# Designing a minibinder against a histidine kinase domain protein

The target is a signal transduction histidine kinase dimerisation/phosphoacceptor domain-containing protein from Verrucomicrobiota.

Target sequence: MSKSRSPKIRLRLPTDTEALRTLRHDLRTPINPVLGYCELILEESGEAAPPALVAGIRELHAAGRQMLQLTNEVFSEQPSALRELSLPALRREFRVPAEVAARLCPELERQAIAAALPVAAQDLRRISIAAGRWLERVEEWMGEAEEAPKPKLQNPKKSQVPSSKTTRTPGAGAGS

Starting binder: QLTDQEFAEAARDAPPPETEEAFADYEFDYFDELLAALPPEDPEERRSRYTKVVLRLARRAFP

Co-folded model of the target and the binder:
């Protein structure tokens, strides 16, 4: 029994078709390294990868496809039951695949190191970073759409979630 | 296959980002616009093929 009631905290999307397409494109961009590095690891490690590592990489790839599916469904002109969720419930849906990636990447990196696959280990760090950036962009946009009446086009950086690393990787390059 | 080489040549015209993460994100957006100028093909297959080209380039630039 779910009630998405008062006070109507729901995702609002741009009404302009081109603005929505640009938003969807910007949110999809960090998913590409998640999918692509998984595929490269599987192709390049071949038979050297232990079966547990292969299975973990396939699970990580599936999380990347879930990220893509969520992004495409929620930030689309077509109706979606996902957009009828309250904003907190929607954030939970987006966090599911991101948390899978956050859980798997360190463990799979250790397995890759133990299997003497240092390129795969480095790719797994790249996947972890990209999945985190995907979630940061989605949650930042959701926060702007809810809190500020009309945020500027620039990204207010409010949610820096992890412990401070030395890596700074803004999604520079501007949309599209 | 021929798109891999065309991609690599077009990538040399893009301004290089300063970090590996910015390279991967920025070059995907830039390459999508370049790919839209090529003859149409299955968009998902095109994206997957070109993503791997970009990621191999990123690995070489930031080993």
């Amino acid at each position: 029994m779910s009630k998405s009631r008062s006070p109507k905290i729901r995702l609002r999307l741009p009404t302009d078709t081109e603005a929505l397409r640009t938003l969807r494109h910007d949110l999809r961009t960090p998913i590409n390294p998640v999918l692509g590095y998984c595929e490269l690891i599987l192709e390049e490690s071949g038979e050297a990868a232990p079966p547990a590592l292969v299975a973990g990489i396939r699970e990580l790839h599936a999380a990347g496809r879930q990220m893509l599916q969520l992004t495409n469904e929620v930030f689309s002109e077509q109706p979606s039951a996902l957009r009828e969720l309250s904003l907190p419930a929607l954030r939970r849906e987006f966090r599911v695949p991101a948390e899978v990636a956050a859980r798997l990447c360190p463990e799979l990196e250790r397995q890759a190191i133990a299997a003497a696959l240092p390129v795969a280990a480095q790719d797994l760090r790249r996947i972890s970073i990209a999945a985190g950036r995907w979630l940061e962009r989605v949650e930042e946009w959701m926060g702007e759409a809810e809190e500020a009446p009309k945020p500027k086009l620039q990204n207010p950086k409010k949610s820096q979630v992890p412990s401070s690393k030395t890596t700074r990787t803004p999604g520079a390059g501007a949309g599209s | 296959q021929l798109t891999d080489q065309e991609f690599a040549e077009a990538a040399r015209d893009a301004p290089p980002p300063e970090t590996e993460e910015a390279f991967a994100d920025y070059e995907f957006d830039y390459f999508d616009e370049l790919l839209a100028a090529l003859p149409p093909e299955d968009p998902e297959e095109r994206r997957s093929r070109y993503t791997k080209v970009v990621l191999r380039l990123a690995r070489r630039a930031f080993p």

All structures and binding outcomes here are computed predictions, not laboratory measurements.

## Round 1

Changing T to I at position 19 and D to K at position 29 is computed to weaken binding relative to the starting design. The binder's D29 hydrogen-bonds to target H25, while its T19 has no steady contact. Lysine might suit the nearby target D26, but the variant cannot be placed reliably, so the hydrogen bond may matter more.

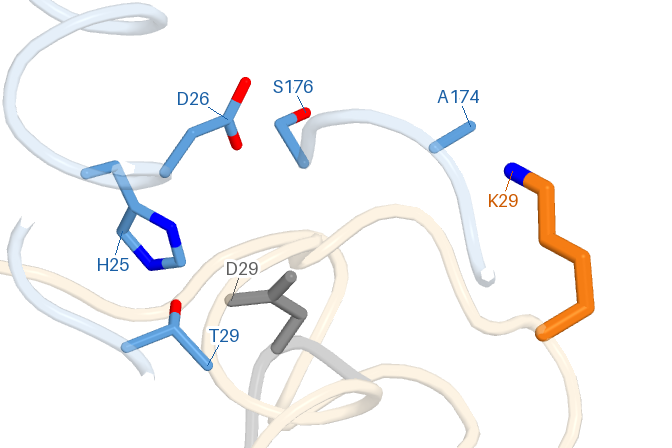
D to K at position 29 on the earlier pose, with the old side chain gray, the new orange, and target residues including H25 and D26 blue. Only one of the repeated predictions is pictured each time, with dashes for its possible hydrogen bonds; the text follows the consensus of the predictions, so the two can differ.

## Round 2

Bearing E to R at position 20, A to R at position 22 and E to K at position 33, the binder is predicted to bind less strongly. Of these, only E20 steadily touches the target, forming a salt bridge with its R126. Reversing that charge probably turns attraction into repulsion.

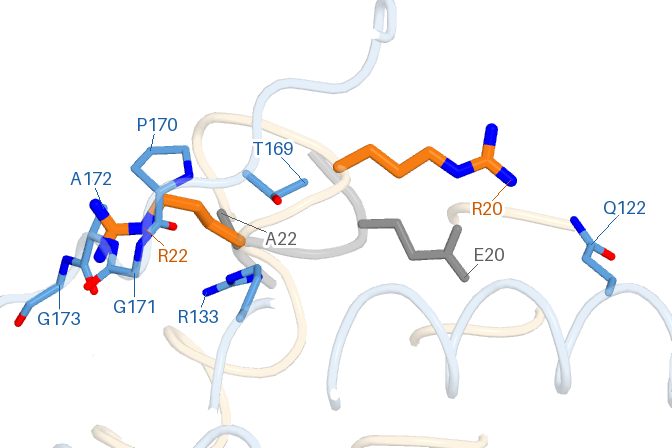
Arginine replacements at positions 20 and 22 on the earlier pose, near target Q122 and R133.

## Round 3

Carrying F to W at position 28 and K to Y at position 52, the binder is expected to bind far worse than the parent sequence. Binder F28 rests against target N32 and P33, and binder K52 pairs with target E43. Tryptophan may crowd its site, and tyrosine cannot form the salt bridge.

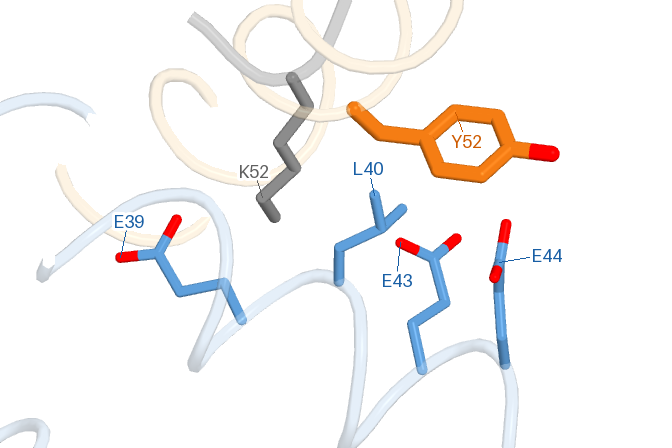
K to Y at position 52, beside target E39, L40 and E43.

## Round 4

Judged against the parent sequence, E to L at position 21 with F to L at position 28 diminishes predicted binding. Binder E21 lies against target R133. The leucines remove a complementary charge there and an aromatic ring beside target P33, but the blame cannot be divided.

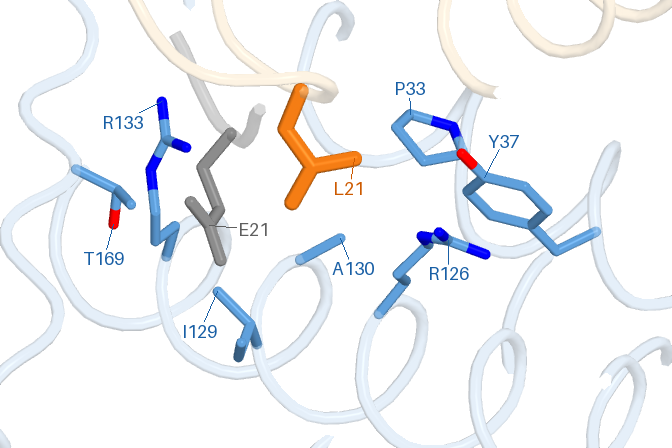
E to L at position 21 on the earlier pose, near target I129 and R133.

## Round 5

For R to K at position 59 with F to L at position 62, the computed verdict is detrimental. Binder R59 bridges target E44 and D123, which lysine's smaller charged group may struggle to span. Binder F62 hydrogen-bonds to target R126 through its backbone, a bond leucine could in principle keep.

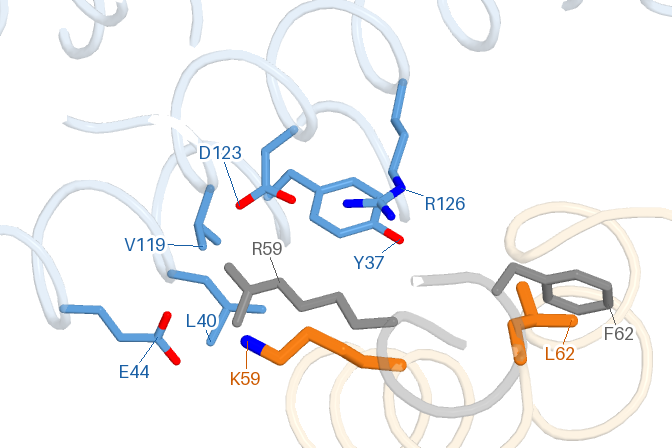
R to K at position 59 and F to L at position 62 on the earlier pose, near target E44, D123 and R126.

## Round 6

Changing E to P at position 33 and R to L at position 59 is computed to be strongly negative for binding. Leucine cannot keep arginine's salt bridges to target E44 and D123. Binder E33 has no steady partner, but proline could disrupt the second helix, where it sits.

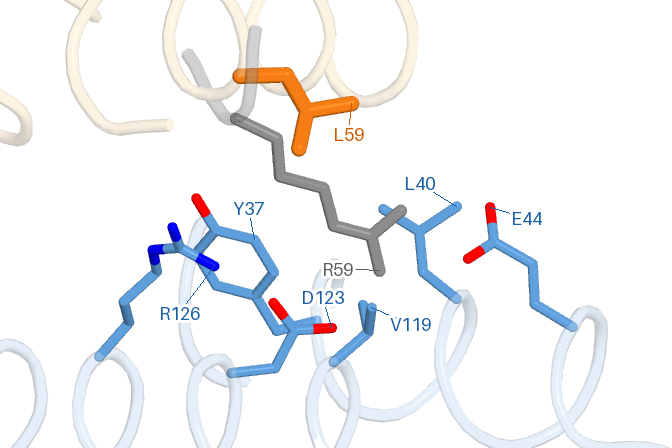
R to L at position 59 on the earlier pose, near target E44 and D123.

## Round 7

Bearing D to S at position 32, P to R at position 43 and S to R at position 48, the binder is predicted to bind more strongly. The pose shifts, position 32 loses its hydrogen bond to target H25, and position 43 still lacks steady contact. Binder R48 only grazes target E39, to which serine was hydrogen-bonded. These contacts do not explain the gain. This variant becomes the parent sequence.

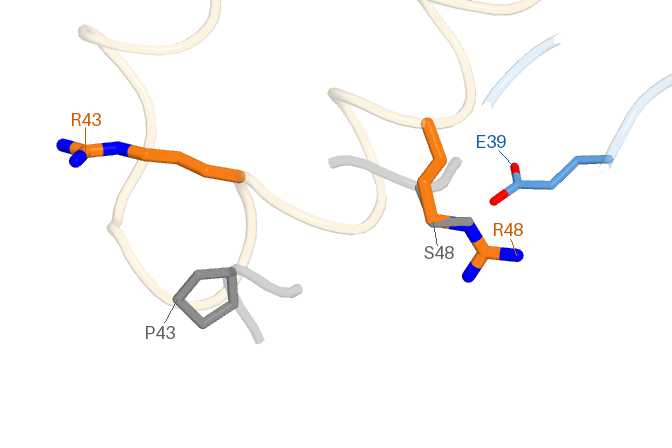
Arginine replacements at positions 43 and 48, with target E39.

## Round 8

Carrying E to D at position 21 and R to E at position 56, the binder is modelled to bind worse than the parent sequence. Aspartate keeps the salt bridge to target R133 but loses the packing. Position 56 stops resting on target L40 and now faces target E44, its former salt-bridge partner, with a like charge, a plausible penalty.

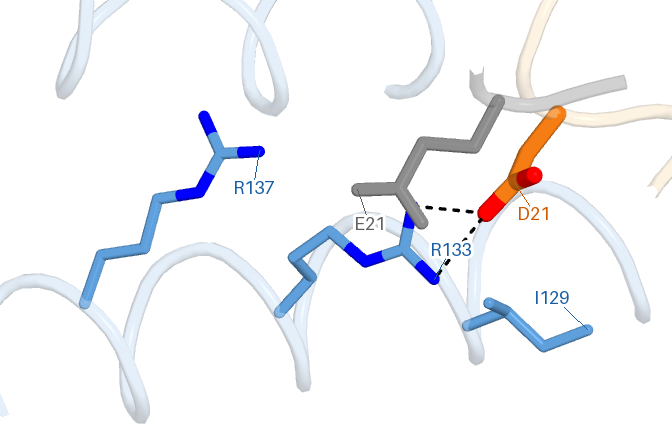
E to D at position 21, near target I129, R133 and R137.

## Round 9

Against the parent sequence, F to L at position 28 with R to P at position 48 greatly diminishes predicted binding. In this parent, binder F28 has no steady contact and binder R48 merely brushes target E39. Lost contacts explain little; proline may instead distort the third helix.

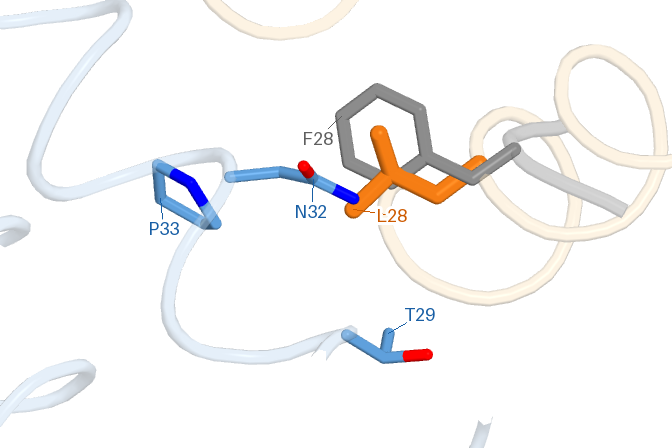
F to L at position 28 on the earlier pose, near target T29, N32 and P33.

## Round 10

For E to D at position 20 with F to H at position 28, the prediction is severely detrimental, with no dependable placement on the target. Aspartate retains the charge but may be too short to engage target R126 as glutamate does. The more polar histidine could also contribute.

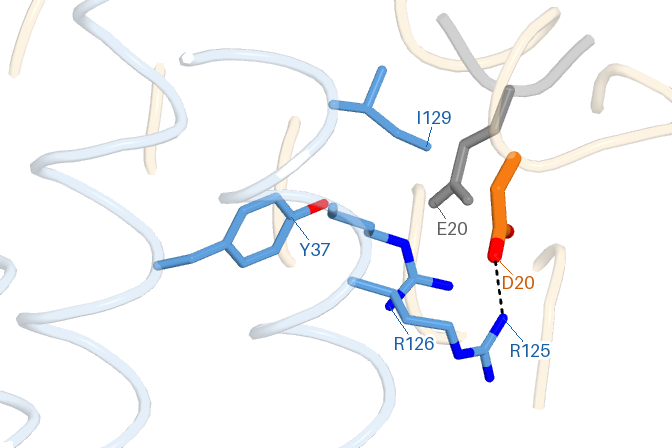
E to D at position 20, near target Y37 and R126.

## Round 11

Changing R to F at position 48 and T to V at position 51 leaves computed binding about level. Glancing contacts become packing: phenylalanine against target L35, G36 and E39, and valine against target N32. Binder R47 gains a hydrogen bond to target N32, while binder K52 loses its packing against target E43. Added contact brings no evident benefit, and the parent sequence stays.

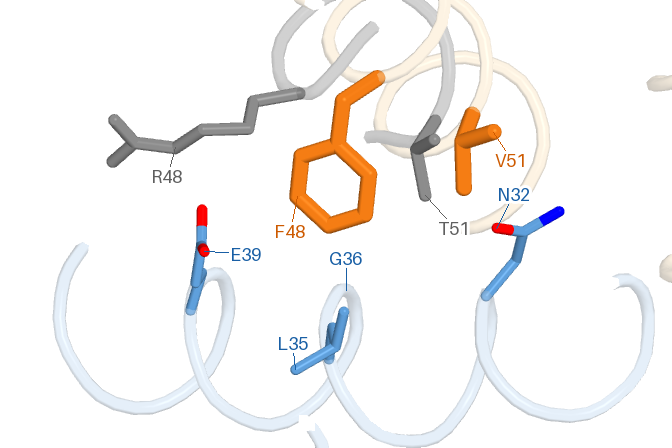
R to F at position 48 and T to V at position 51, with target N32, L35, G36 and E39.

## Round 12

Bearing L to M at position 2 and E to N at position 27, the binder is expected to bind more strongly. Neither position steadily touches the target before or after, so the effect seems indirect. In a shifted pose, binder D25 and R56 gain salt bridges to target R133 and E43 respectively, and binder F28 settles against target P33, although binder K52 and F62 lose contacts. Both replacements are kept.

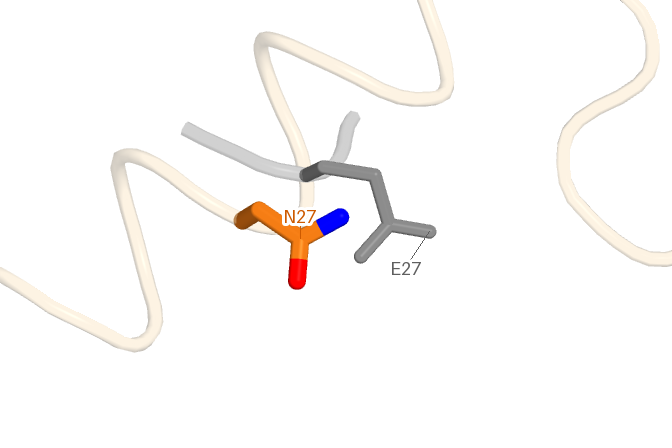
E to N at position 27, with the old binder on the new pose and no target residue close enough to draw.

## Round 13

Carrying E to W at position 9 and D to H at position 25, the binder is predicted to bind worse than the parent sequence. Position 9 makes no steady contact either way. Histidine still lies against target T29 but gives up the salt bridge to target R133, the likelier cause.

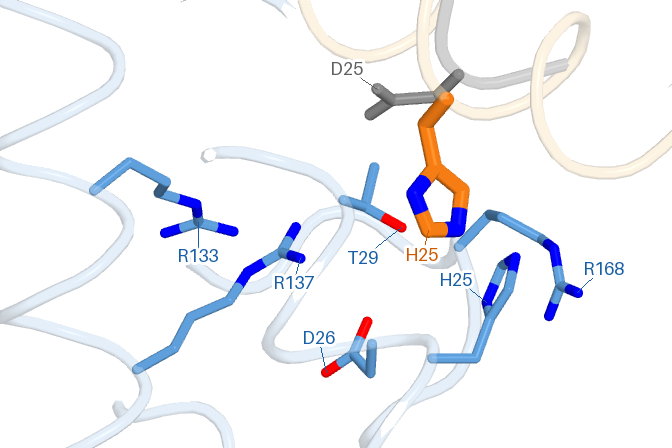
D to H at position 25, near target T29, R133 and R137.

## Round 14

Judged against the parent sequence, E to R at position 20, E to D at position 44 and R to F at position 59 sharply diminish modelled binding. Binder E44 only skims target R28, whereas binder E20 and R59 both engage target Y37 and R126. Arginine at position 20 probably repels target R126, and phenylalanine cannot form salt bridges with target E44 and D123.

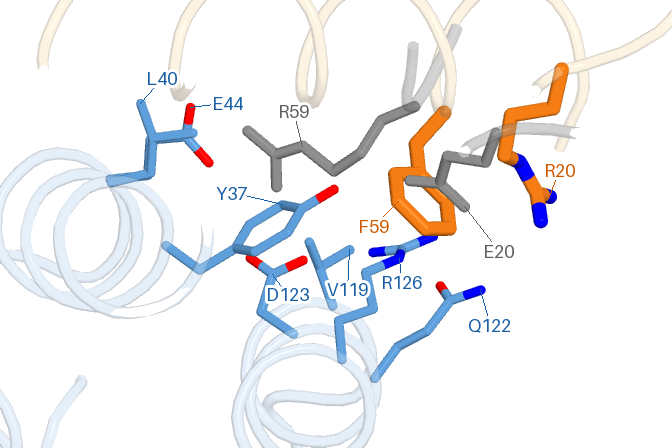
R to F at position 59 and E to R at position 20 on the earlier pose, near target Y37, D123 and R126.

## Round 15

For E to V at position 21 with F to M at position 31, the computed verdict is beneficial. Valine sits against target R133, which glutamate only grazes in the parent, and methionine makes slight new contact with target N32. Packing along arginine's hydrocarbon stem may explain the gain, though neither replacement is isolated. Both enter the parent sequence.

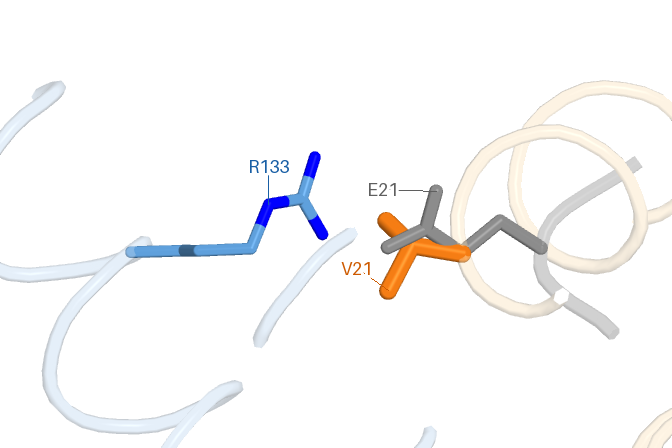
E to V at position 21 beside target R133, with the old binder on the new pose.

## Round 16

Changing E to P at position 18 and V to E at position 21 is computed to be strongly negative for binding. Glutamate lies against target I129 and R133, but the pose moves and binder R59 loses its packing against target Y37 and R126. Position 18 has no steady contact, so proline may act by reshaping the loop before binder E20.

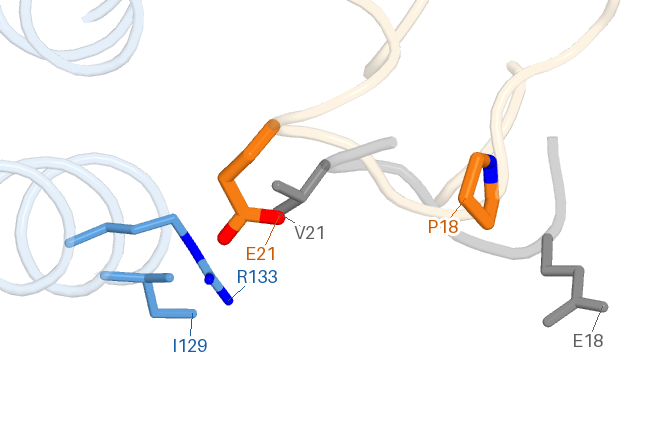
V to E at position 21 and E to P at position 18, with target I129 and R133.

## Round 17

Bearing E to R at position 20, Y to K at position 26 and R to L at position 59, the binder is predicted to bind far less strongly. The tyrosine that rests on target S164 is gone, as are the charged partners of target R126, E44 and D123. Disrupting that network probably contributes, although the new pose is uncertain.

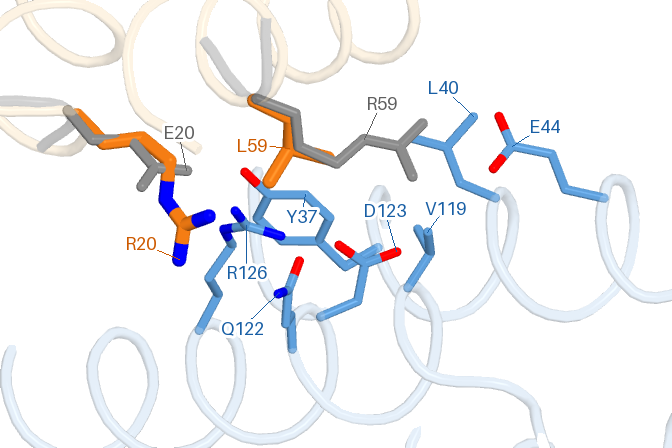
R to L at position 59 and E to R at position 20 on the earlier pose, near target E44, D123 and R126.

## Round 18

Carrying V to E at position 21 and A to G at position 37, the binder is expected to bind worse than the parent sequence. The pose shifts, and glutamate keeps the packing against target R133 while adding a salt bridge, so the contacts do not explain the loss. Glycine, with no steady target contact, may loosen the second helix.

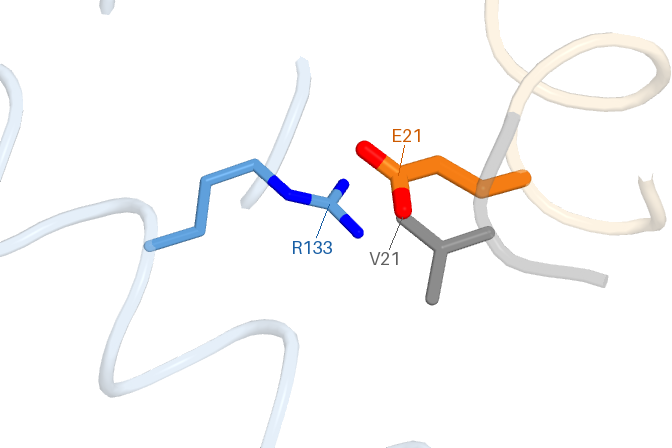
V to E at position 21, beside target R133.

## What this target wants from a binder

The best design comes from round 15, retains the replacements of rounds 7 and 12, and is predicted to bind far better than the start.

Final binder: QMTDQEFAEAARDAPPPETEVAFADYNFDYMSELLAALPPEDREERRRRYTKVVLRLARRAFP

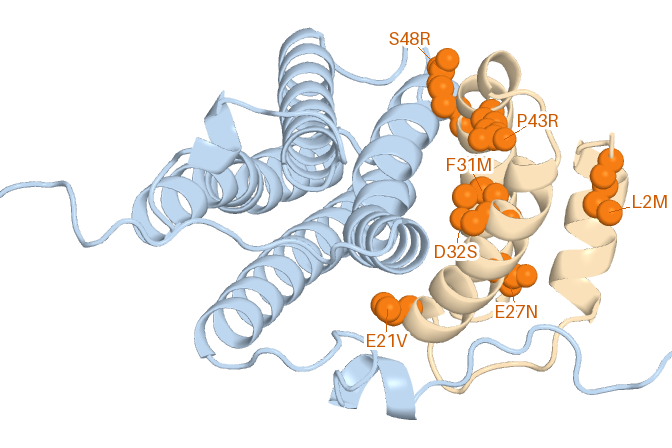
The final complex, with the target pale blue, the binder pale orange, and side chains that differ from the start as orange spheres.

The predictions favor two helices with charges matched to the target. On the binder's second helix, they favor glutamate at position 20 for target Y37 and R126, aspartate at 25 for target R133 and R137, and aspartate at 29 for target H25. On the third, binder K52 and R56 meet the acidic patch of target E39, E43 and E44, while arginine at 59 spans target E44 and D123.

Nonpolar side chains complete the modelled interface: binder V21 against target R133, binder F28 against target T29, N32 and P33, and the never-varied binder L55 against target P33, G36, Y37 and L40.

Because replacements always come in groups, these preferences are inferences. The predictions favor avoiding charge reversals at salt bridges, proline or glycine within the binding helices, and even conservative replacements of binder E20, F28 and R59.